Biochemist: A lone glutamate sits among leucines, methionines and histidines on a helical patch of our target, ClpS, the ATP-dependent Clp protease adapter from Actinomycetota.

The target sequence is MRKVPMLEEQVETIPAASEFASQIWATVVWNDPINLMDYVQAVFQRHFGFSQARAHELMLQVHLTGRALVSKGPKERMEADVLAMHGYGLRSTLEPVTEVGE

Our starting minibinder, 67 residues long, is PPPLSPVQRREARGQARSLRRMIRADPGSRALILSIVRRLAREYGAENPKLGFILELFDADPDDDDQ

In silico complex, binder last:
Amino acid sequence: MRKVPMLEEQVETIPAASEFASQIWATVVWNDPINLMDYVQAVFQRHFGFSQARAHELMLQVHLTGRALVSKGPKERMEADVLAMHGYGLRSTLEPVTEVGE
Amino acid sequence: PPPLSPVQRREARGQARSLRRMIRADPGSRALILSIVRRLAREYGAENPKLGFILELFDADPDDDDQ
């Protein structure tokens, strides 16, 4: 009964059986050393349509914590937002959101 | 949970000074800015322990006290 458990040692990939699950994604903007706080705030207002107060809040979050989630939604839209942020010269990445199930 | 590193403390001091400059330029924003920092500290404090320290520095001394 001593089988070789070689399969257990290999890196196991992930099941994708839950593709139907509604997966929310986020566009993340990272603090950068070029940092123009007013510019970052203006980009958030222009691209996402945020109020001045909301854009200011998100800019402070980027500055103080190093990053902020500036948009959430379907993956394709968040990928487009990430590309738009790159077009503005901002550092941006895509992340899945697991906590905000609503 | 270890205390802040010397690098984190220096970063926190710089960020506290940046917040003070913002408030000095726009005193009406003080309550809003502080409410944002407190919310960030509650939400991200485990990953960013310096946020609580920033609030302490901001509250403890309007000037620098690195001596």

Structural biologist: All structures and binding changes here are computed, not measured. Each design is compared with the template, the best so far.

Biochemist: Tell me whether the binder edits I33M, Y44W and L51V affect binding.

Structural biologist: They seem to: predicted binding weakens. Helix 2 gains a flexible methionine and a larger ring, while helix 3 gets a shorter side chain. Neither design docks convincingly, so contacts can't explain the loss.

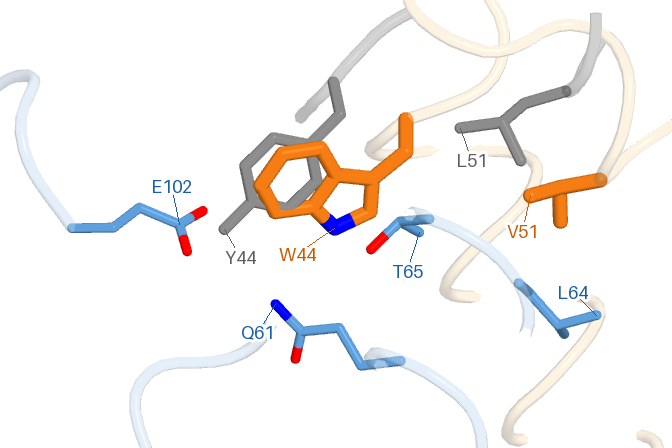
Y44W and L51V near target Gln61, Leu64 and Thr65, with old side chains gray, new ones orange and target residues blue. These views use one predicted model apiece and draw its polar contacts as dashes; a bond that most other predictions lack is treated as absent in the text.

Biochemist: Would you expect Q15I, L19D and Y44F to destabilise the complex?

Structural biologist: Yes, it is likely destabilised. Helix 1 gains a hydrophobe at 15 and trades one for a charge at 19, while 44 loses its hydroxyl. Placement remains uncertain, leaving the cause unclear.

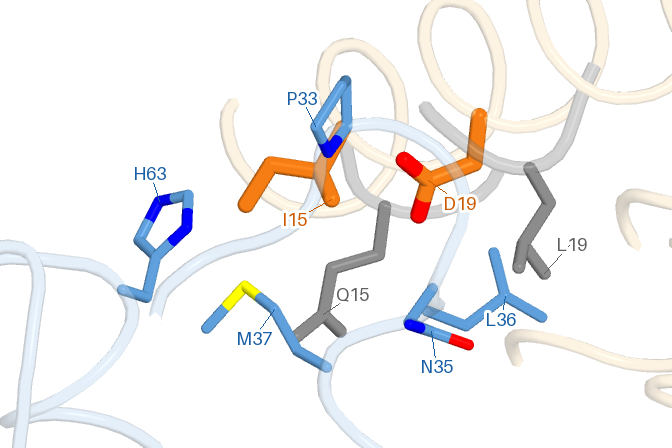
Q15I and L19D near target Leu36, Met37 and His63, with the old binder overlaid on the new pose.

Biochemist: Does binding get worse or better with L40F, Y44H and L51N?

Structural biologist: Worse, most likely. Position 40 grows bulkier, and 44 and 51 more polar, but again there are no dependable contacts to compare.

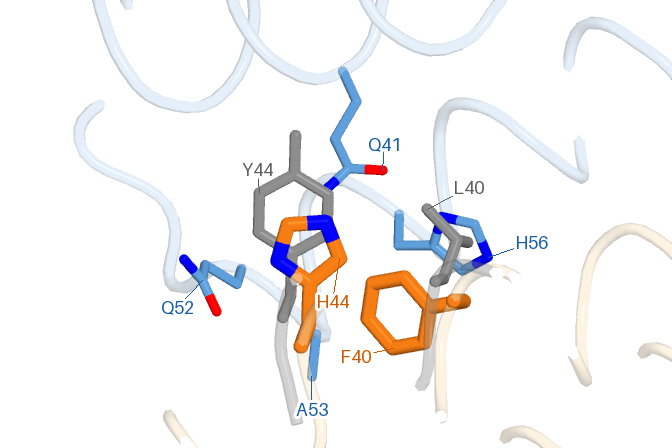
L40F and Y44H near target Gln41, Gln52 and His56, with the old binder overlaid on the new pose.

Biochemist: Is the Q15N variant going to bind worse?

Structural biologist: No, it is predicted to bind better, and becomes the template. The binder now has a well-defined position, with Asn15 on helix 1 resting against target Leu64. Asparagine keeps the amide but is one carbon shorter, which may fit better beside that leucine.

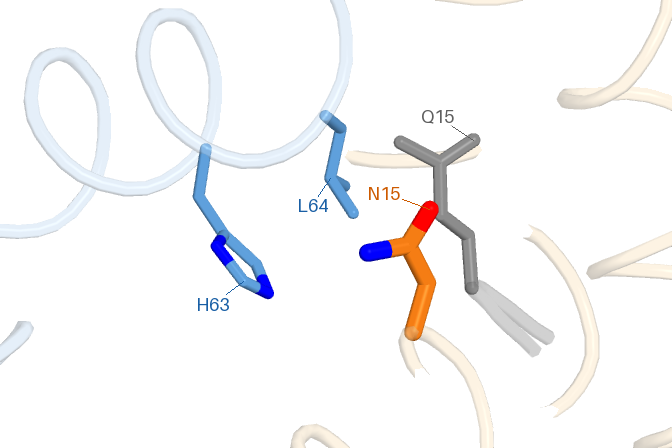
Q15N beside target His63 and Leu64.

Biochemist: Tell me whether R39V affects binding.

Structural biologist: It seems to: predicted binding weakens sharply. Arg39 on binder helix 2 forms a salt bridge with target Glu57. Valine has neither the charge nor the reach, which probably explains why the docking becomes unreliable.

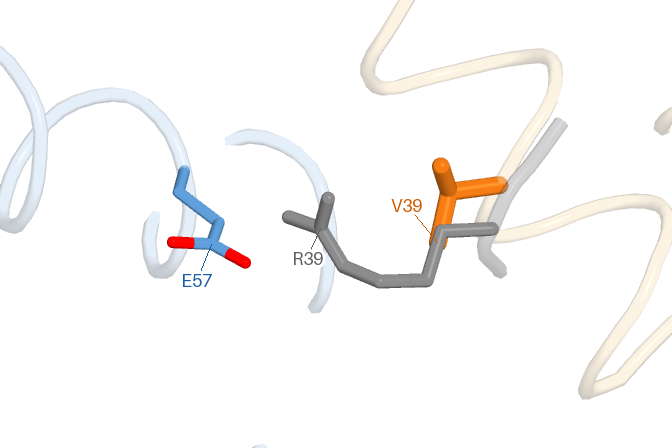
R39V beside target Glu57.

Biochemist: Would you expect I33W, V37M and I54Y to destabilise the complex?

Structural biologist: Yes, it is likely much less stable. In the template, Ile33 grazes target His56 and Leu60, Val37 rests on target Leu64, and Ile54 brushes that same leucine. All three grow, so crowding could be why no clear arrangement survives.

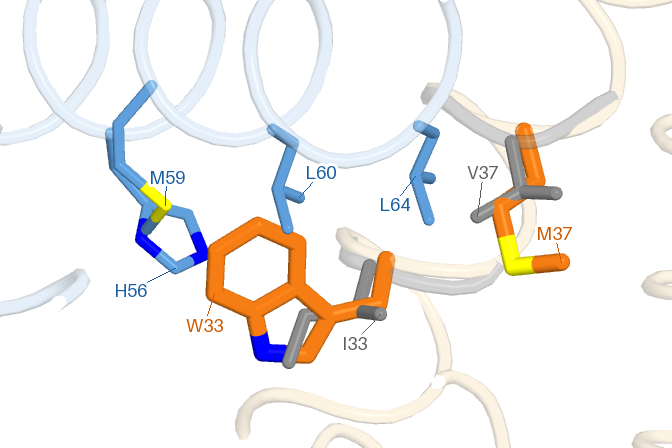
I33W and V37M near target His56, Leu60 and Leu64, overlaid on the template's pose.

Biochemist: Is binding worse or better with Y44I?

Structural biologist: Much worse, most likely. Binder Tyr44 lies against target Gln61, and with isoleucine the placement becomes uncertain. A flat ring may cover that glutamine in a way a short, branched side chain cannot.

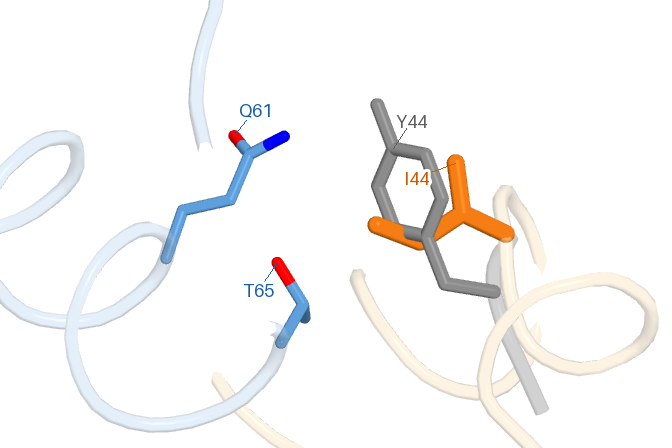
Y44I beside target Gln61 and Thr65.

Biochemist: Is the variant with N15S, S18E and L51M going to bind worse?

Structural biologist: Yes, far worse, by prediction, and without a settled position. Serine shortens the side chain that meets target Leu64. Glutamate adds length and charge where Ser18 skims target Met37 and His63, and methionine alters a light contact with target Leu64 and Thr65. Any of these could be responsible.

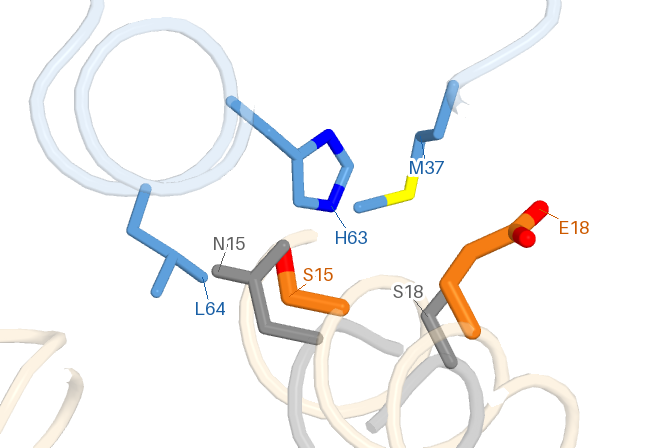
N15S and S18E near target Met37, His63 and Leu64.

Biochemist: Tell me whether S18W, I33Q and I36K affect binding.

Structural biologist: They seem to: modelled binding drops steeply, and the interface is no longer defined. Binder Ile36 sits against target Glu57 and Leu60. Lysine might suit the glutamate, but it and Gln33 bring polar groups toward the leucine, while tryptophan needs far more room than Ser18.

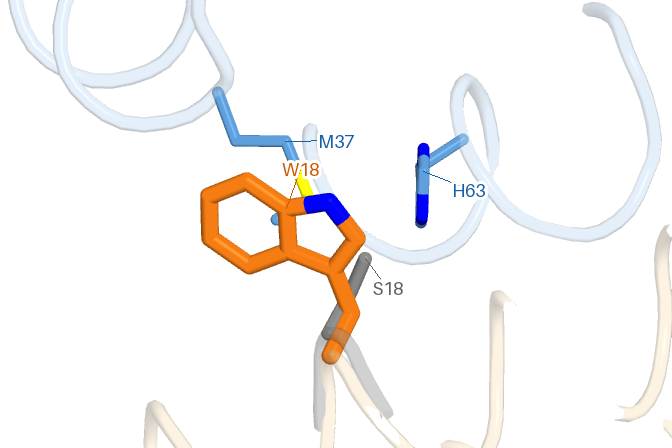
S18W near target Met37 and His63, overlaid on the template's pose.

Biochemist: Would you expect N15Q, I33G and L51F to destabilise the complex?

Structural biologist: Yes, probably severely. Restoring Gln15 undoes the earlier gain, and the docking is uncertain again. Glycine also removes the side chain near target Leu60 and may loosen helix 2, while phenylalanine adds bulk near target Leu64, so the blame may be shared.

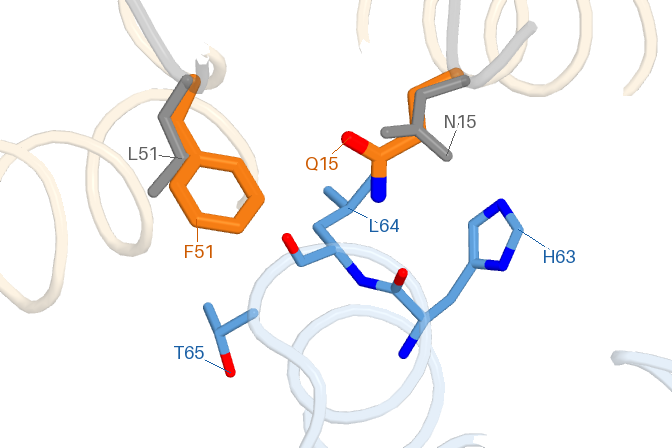
N15Q and L51F near target His63, Leu64 and Thr65, overlaid on the template's pose.

Biochemist: Does binding get worse or better with I36V, Y44F and E56R?

Structural biologist: Better, most likely, and all three enter the template. Val36 keeps isoleucine's contacts with target Glu57 and Leu60. Phe44 stays on target Gln61 and also meets Thr65, so the hydroxyl seems dispensable. Binder position 56 reverses its charge but has no consistent target contact either way. No single edit can take the credit.

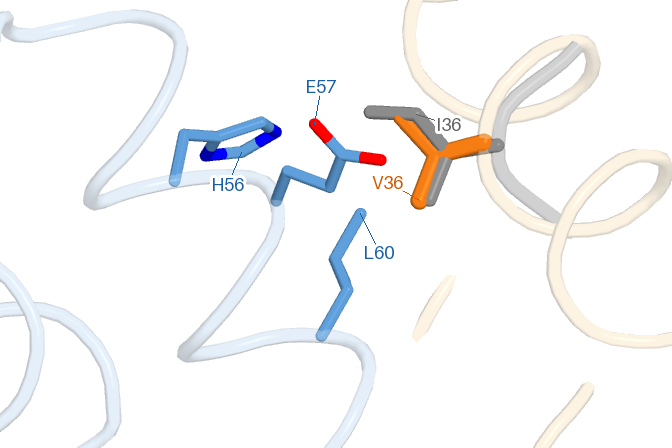
I36V near target His56, Glu57 and Leu60.

Biochemist: Is the E11K variant going to bind worse?

Structural biologist: Yes, worse is the prediction. This reverses a charge on binder helix 1, but neither side chain keeps in touch with the target, so contacts don't explain it.

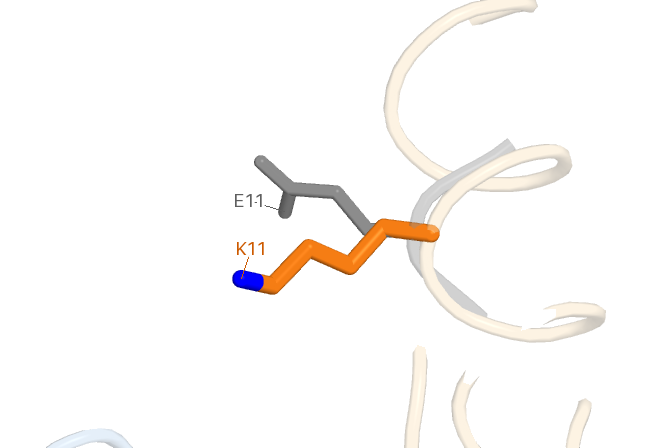
E11K, with no target residue close enough to draw.

Biochemist: Tell me whether L19Y, I33L and V36L affect binding.

Structural biologist: They seem to: predicted binding weakens greatly, with no reliable docking. In the template, Leu19 presses on target Leu64, and Ile33 and Val36 on target Leu60. Tyrosine is larger, and the new leucines branch farther from the backbone, so shape may matter as well as hydrophobicity.

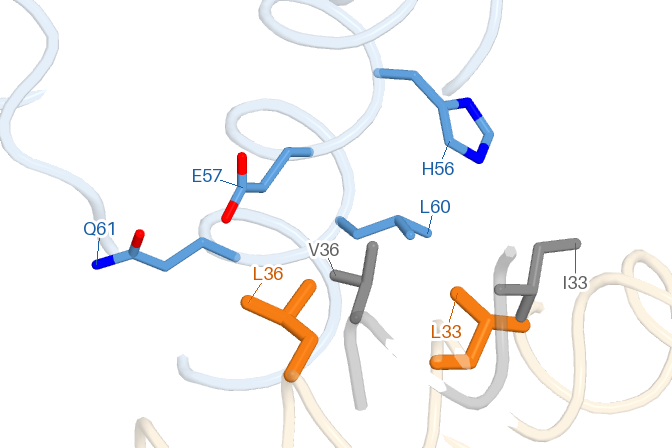
V36L and I33L near target His56, Glu57 and Leu60.

Biochemist: Would you expect L19I, I33F and L40K to destabilise the complex?

Structural biologist: Yes, it is likely destabilised a great deal. Lysine puts a charge where binder Leu40 meets target Gln61, while the other edits reshape side chains on target Leu64 and Leu60. With the binder's position now unclear, I can't separate their effects.

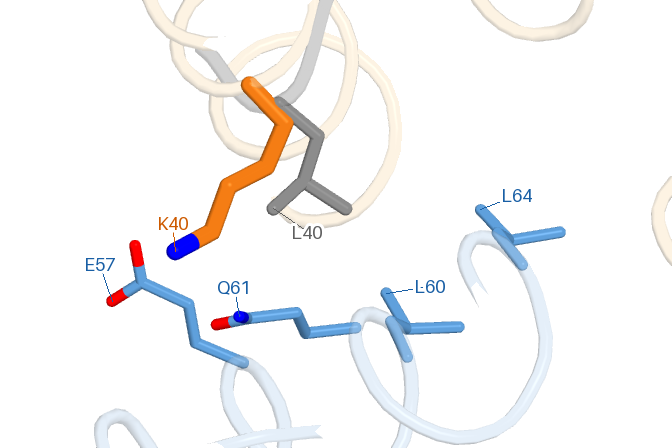
L40K near target Glu57, Leu60, Gln61 and Leu64, overlaid on the template's pose.

Biochemist: Is binding worse or better with N15D, L19F and L40F?

Structural biologist: Far worse, most likely, and the arrangement becomes doubtful. Aspartate keeps asparagine's size but puts a charge against target Leu64. Rings replace the binder leucines touching target Leu64 and Gln61. Either the charge or the bulk could be at fault.

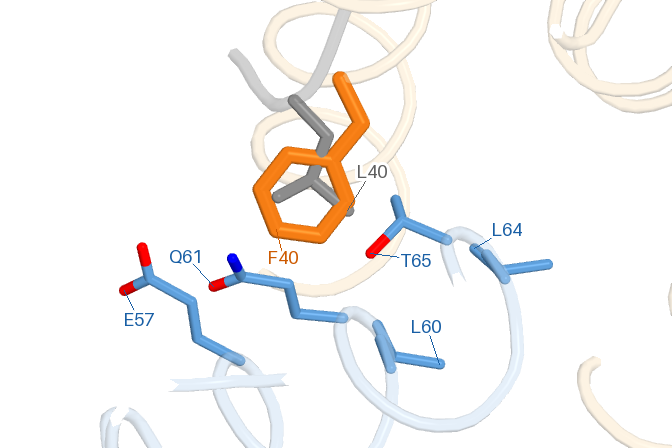
L40F near target Leu60, Gln61 and Leu64.

Biochemist: Is the variant with V36P, R39M and I54K going to bind worse?

Structural biologist: Yes, it is expected to bind much worse, with no firm placement. Proline can distort helix 2 where it meets target Leu60, methionine cannot form the salt bridge to target Glu57, and lysine adds charge near target Leu64. Each is a plausible cost.

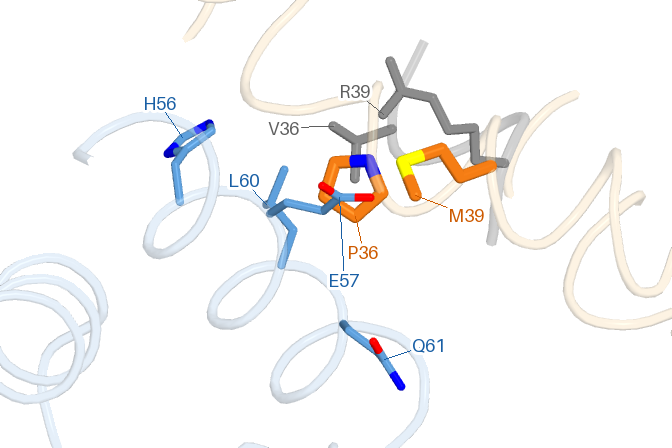
V36P and R39M near target Glu57 and Leu60, overlaid on the template's pose.

Biochemist: Tell me whether E11K, R39K and K50G affect binding.

Structural biologist: They seem to: predicted binding improves, and this becomes the template. Lys39 keeps the salt bridge and also lies against target Glu57, despite nearing the like-charged target Arg54. Gly50 gives up a faint contact with target Leu64, and Lys11 still has no lasting contact. Since E11K alone is unfavorable, the gain probably comes from the other edits or the combination.

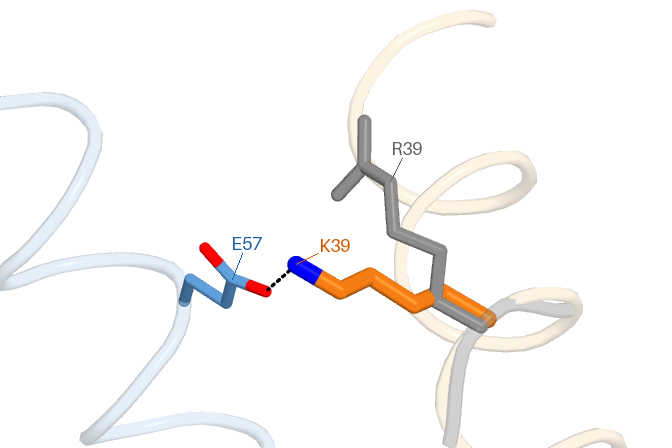
R39K beside target Glu57.

Biochemist: Would you expect F44S to destabilise the complex?

Structural biologist: Yes, it is likely destabilised markedly. Serine removes the ring covering target Gln61, and the binder loses its defined position. Together with Y44I, this suggests that an aromatic face matters here.

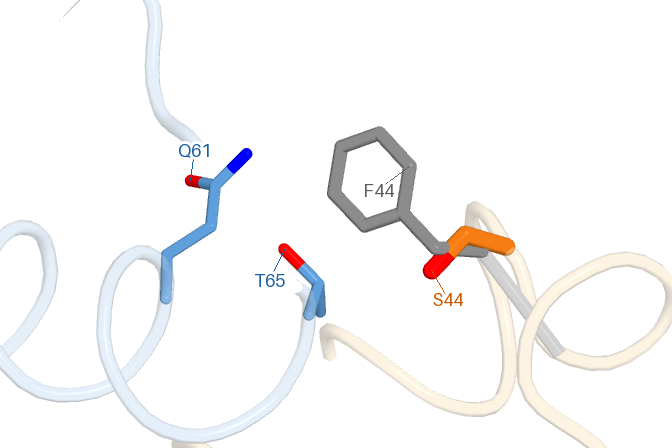
F44S beside target Gln61 and Thr65.

Biochemist: Which design comes out best overall?

Structural biologist: The one carrying E11K, Q15N, I36V, R39K, Y44F, K50G and E56R. It has a confidently modelled interface and is predicted to bind far better than the start.

Its sequence is PPPLSPVQRRKARGNARSLRRMIRADPGSRALILSVVRKLAREFGAENPGLGFILRLFDADPDDDDQ

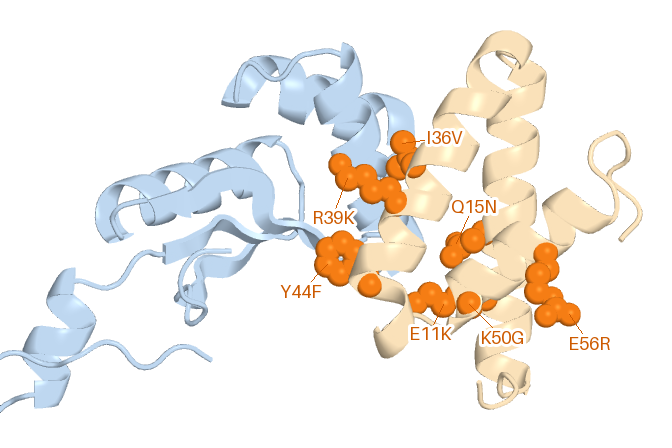
The whole final complex, with the target pale blue, the binder pale orange and side chains that differ from the start as orange spheres.

Biochemist: So what does this target want from a binder?

Structural biologist: The predictions favor close packing around its two leucines. Binder Asn15, Leu19 and Leu51 gather on target Leu64, while Met22, Val36 and Leu40 cover target Leu60. Around them, binder Ser18 hydrogen-bonds to His63, Met22 also meets Met37, Leu32 meets His56, and Asn48 meets Thr65.

Single edits give the clearest preferences: asparagine over glutamine at 15, a positive side chain at 39 for target Glu57, and tyrosine or phenylalanine at 44 for target Gln61. Avoid losing that charge or that ring. The predictions also favor keeping 18 small and 19, 33, 36 and 40 aliphatic, without extra bulk, charge or proline, though that advice is less certain because those positions only change alongside others.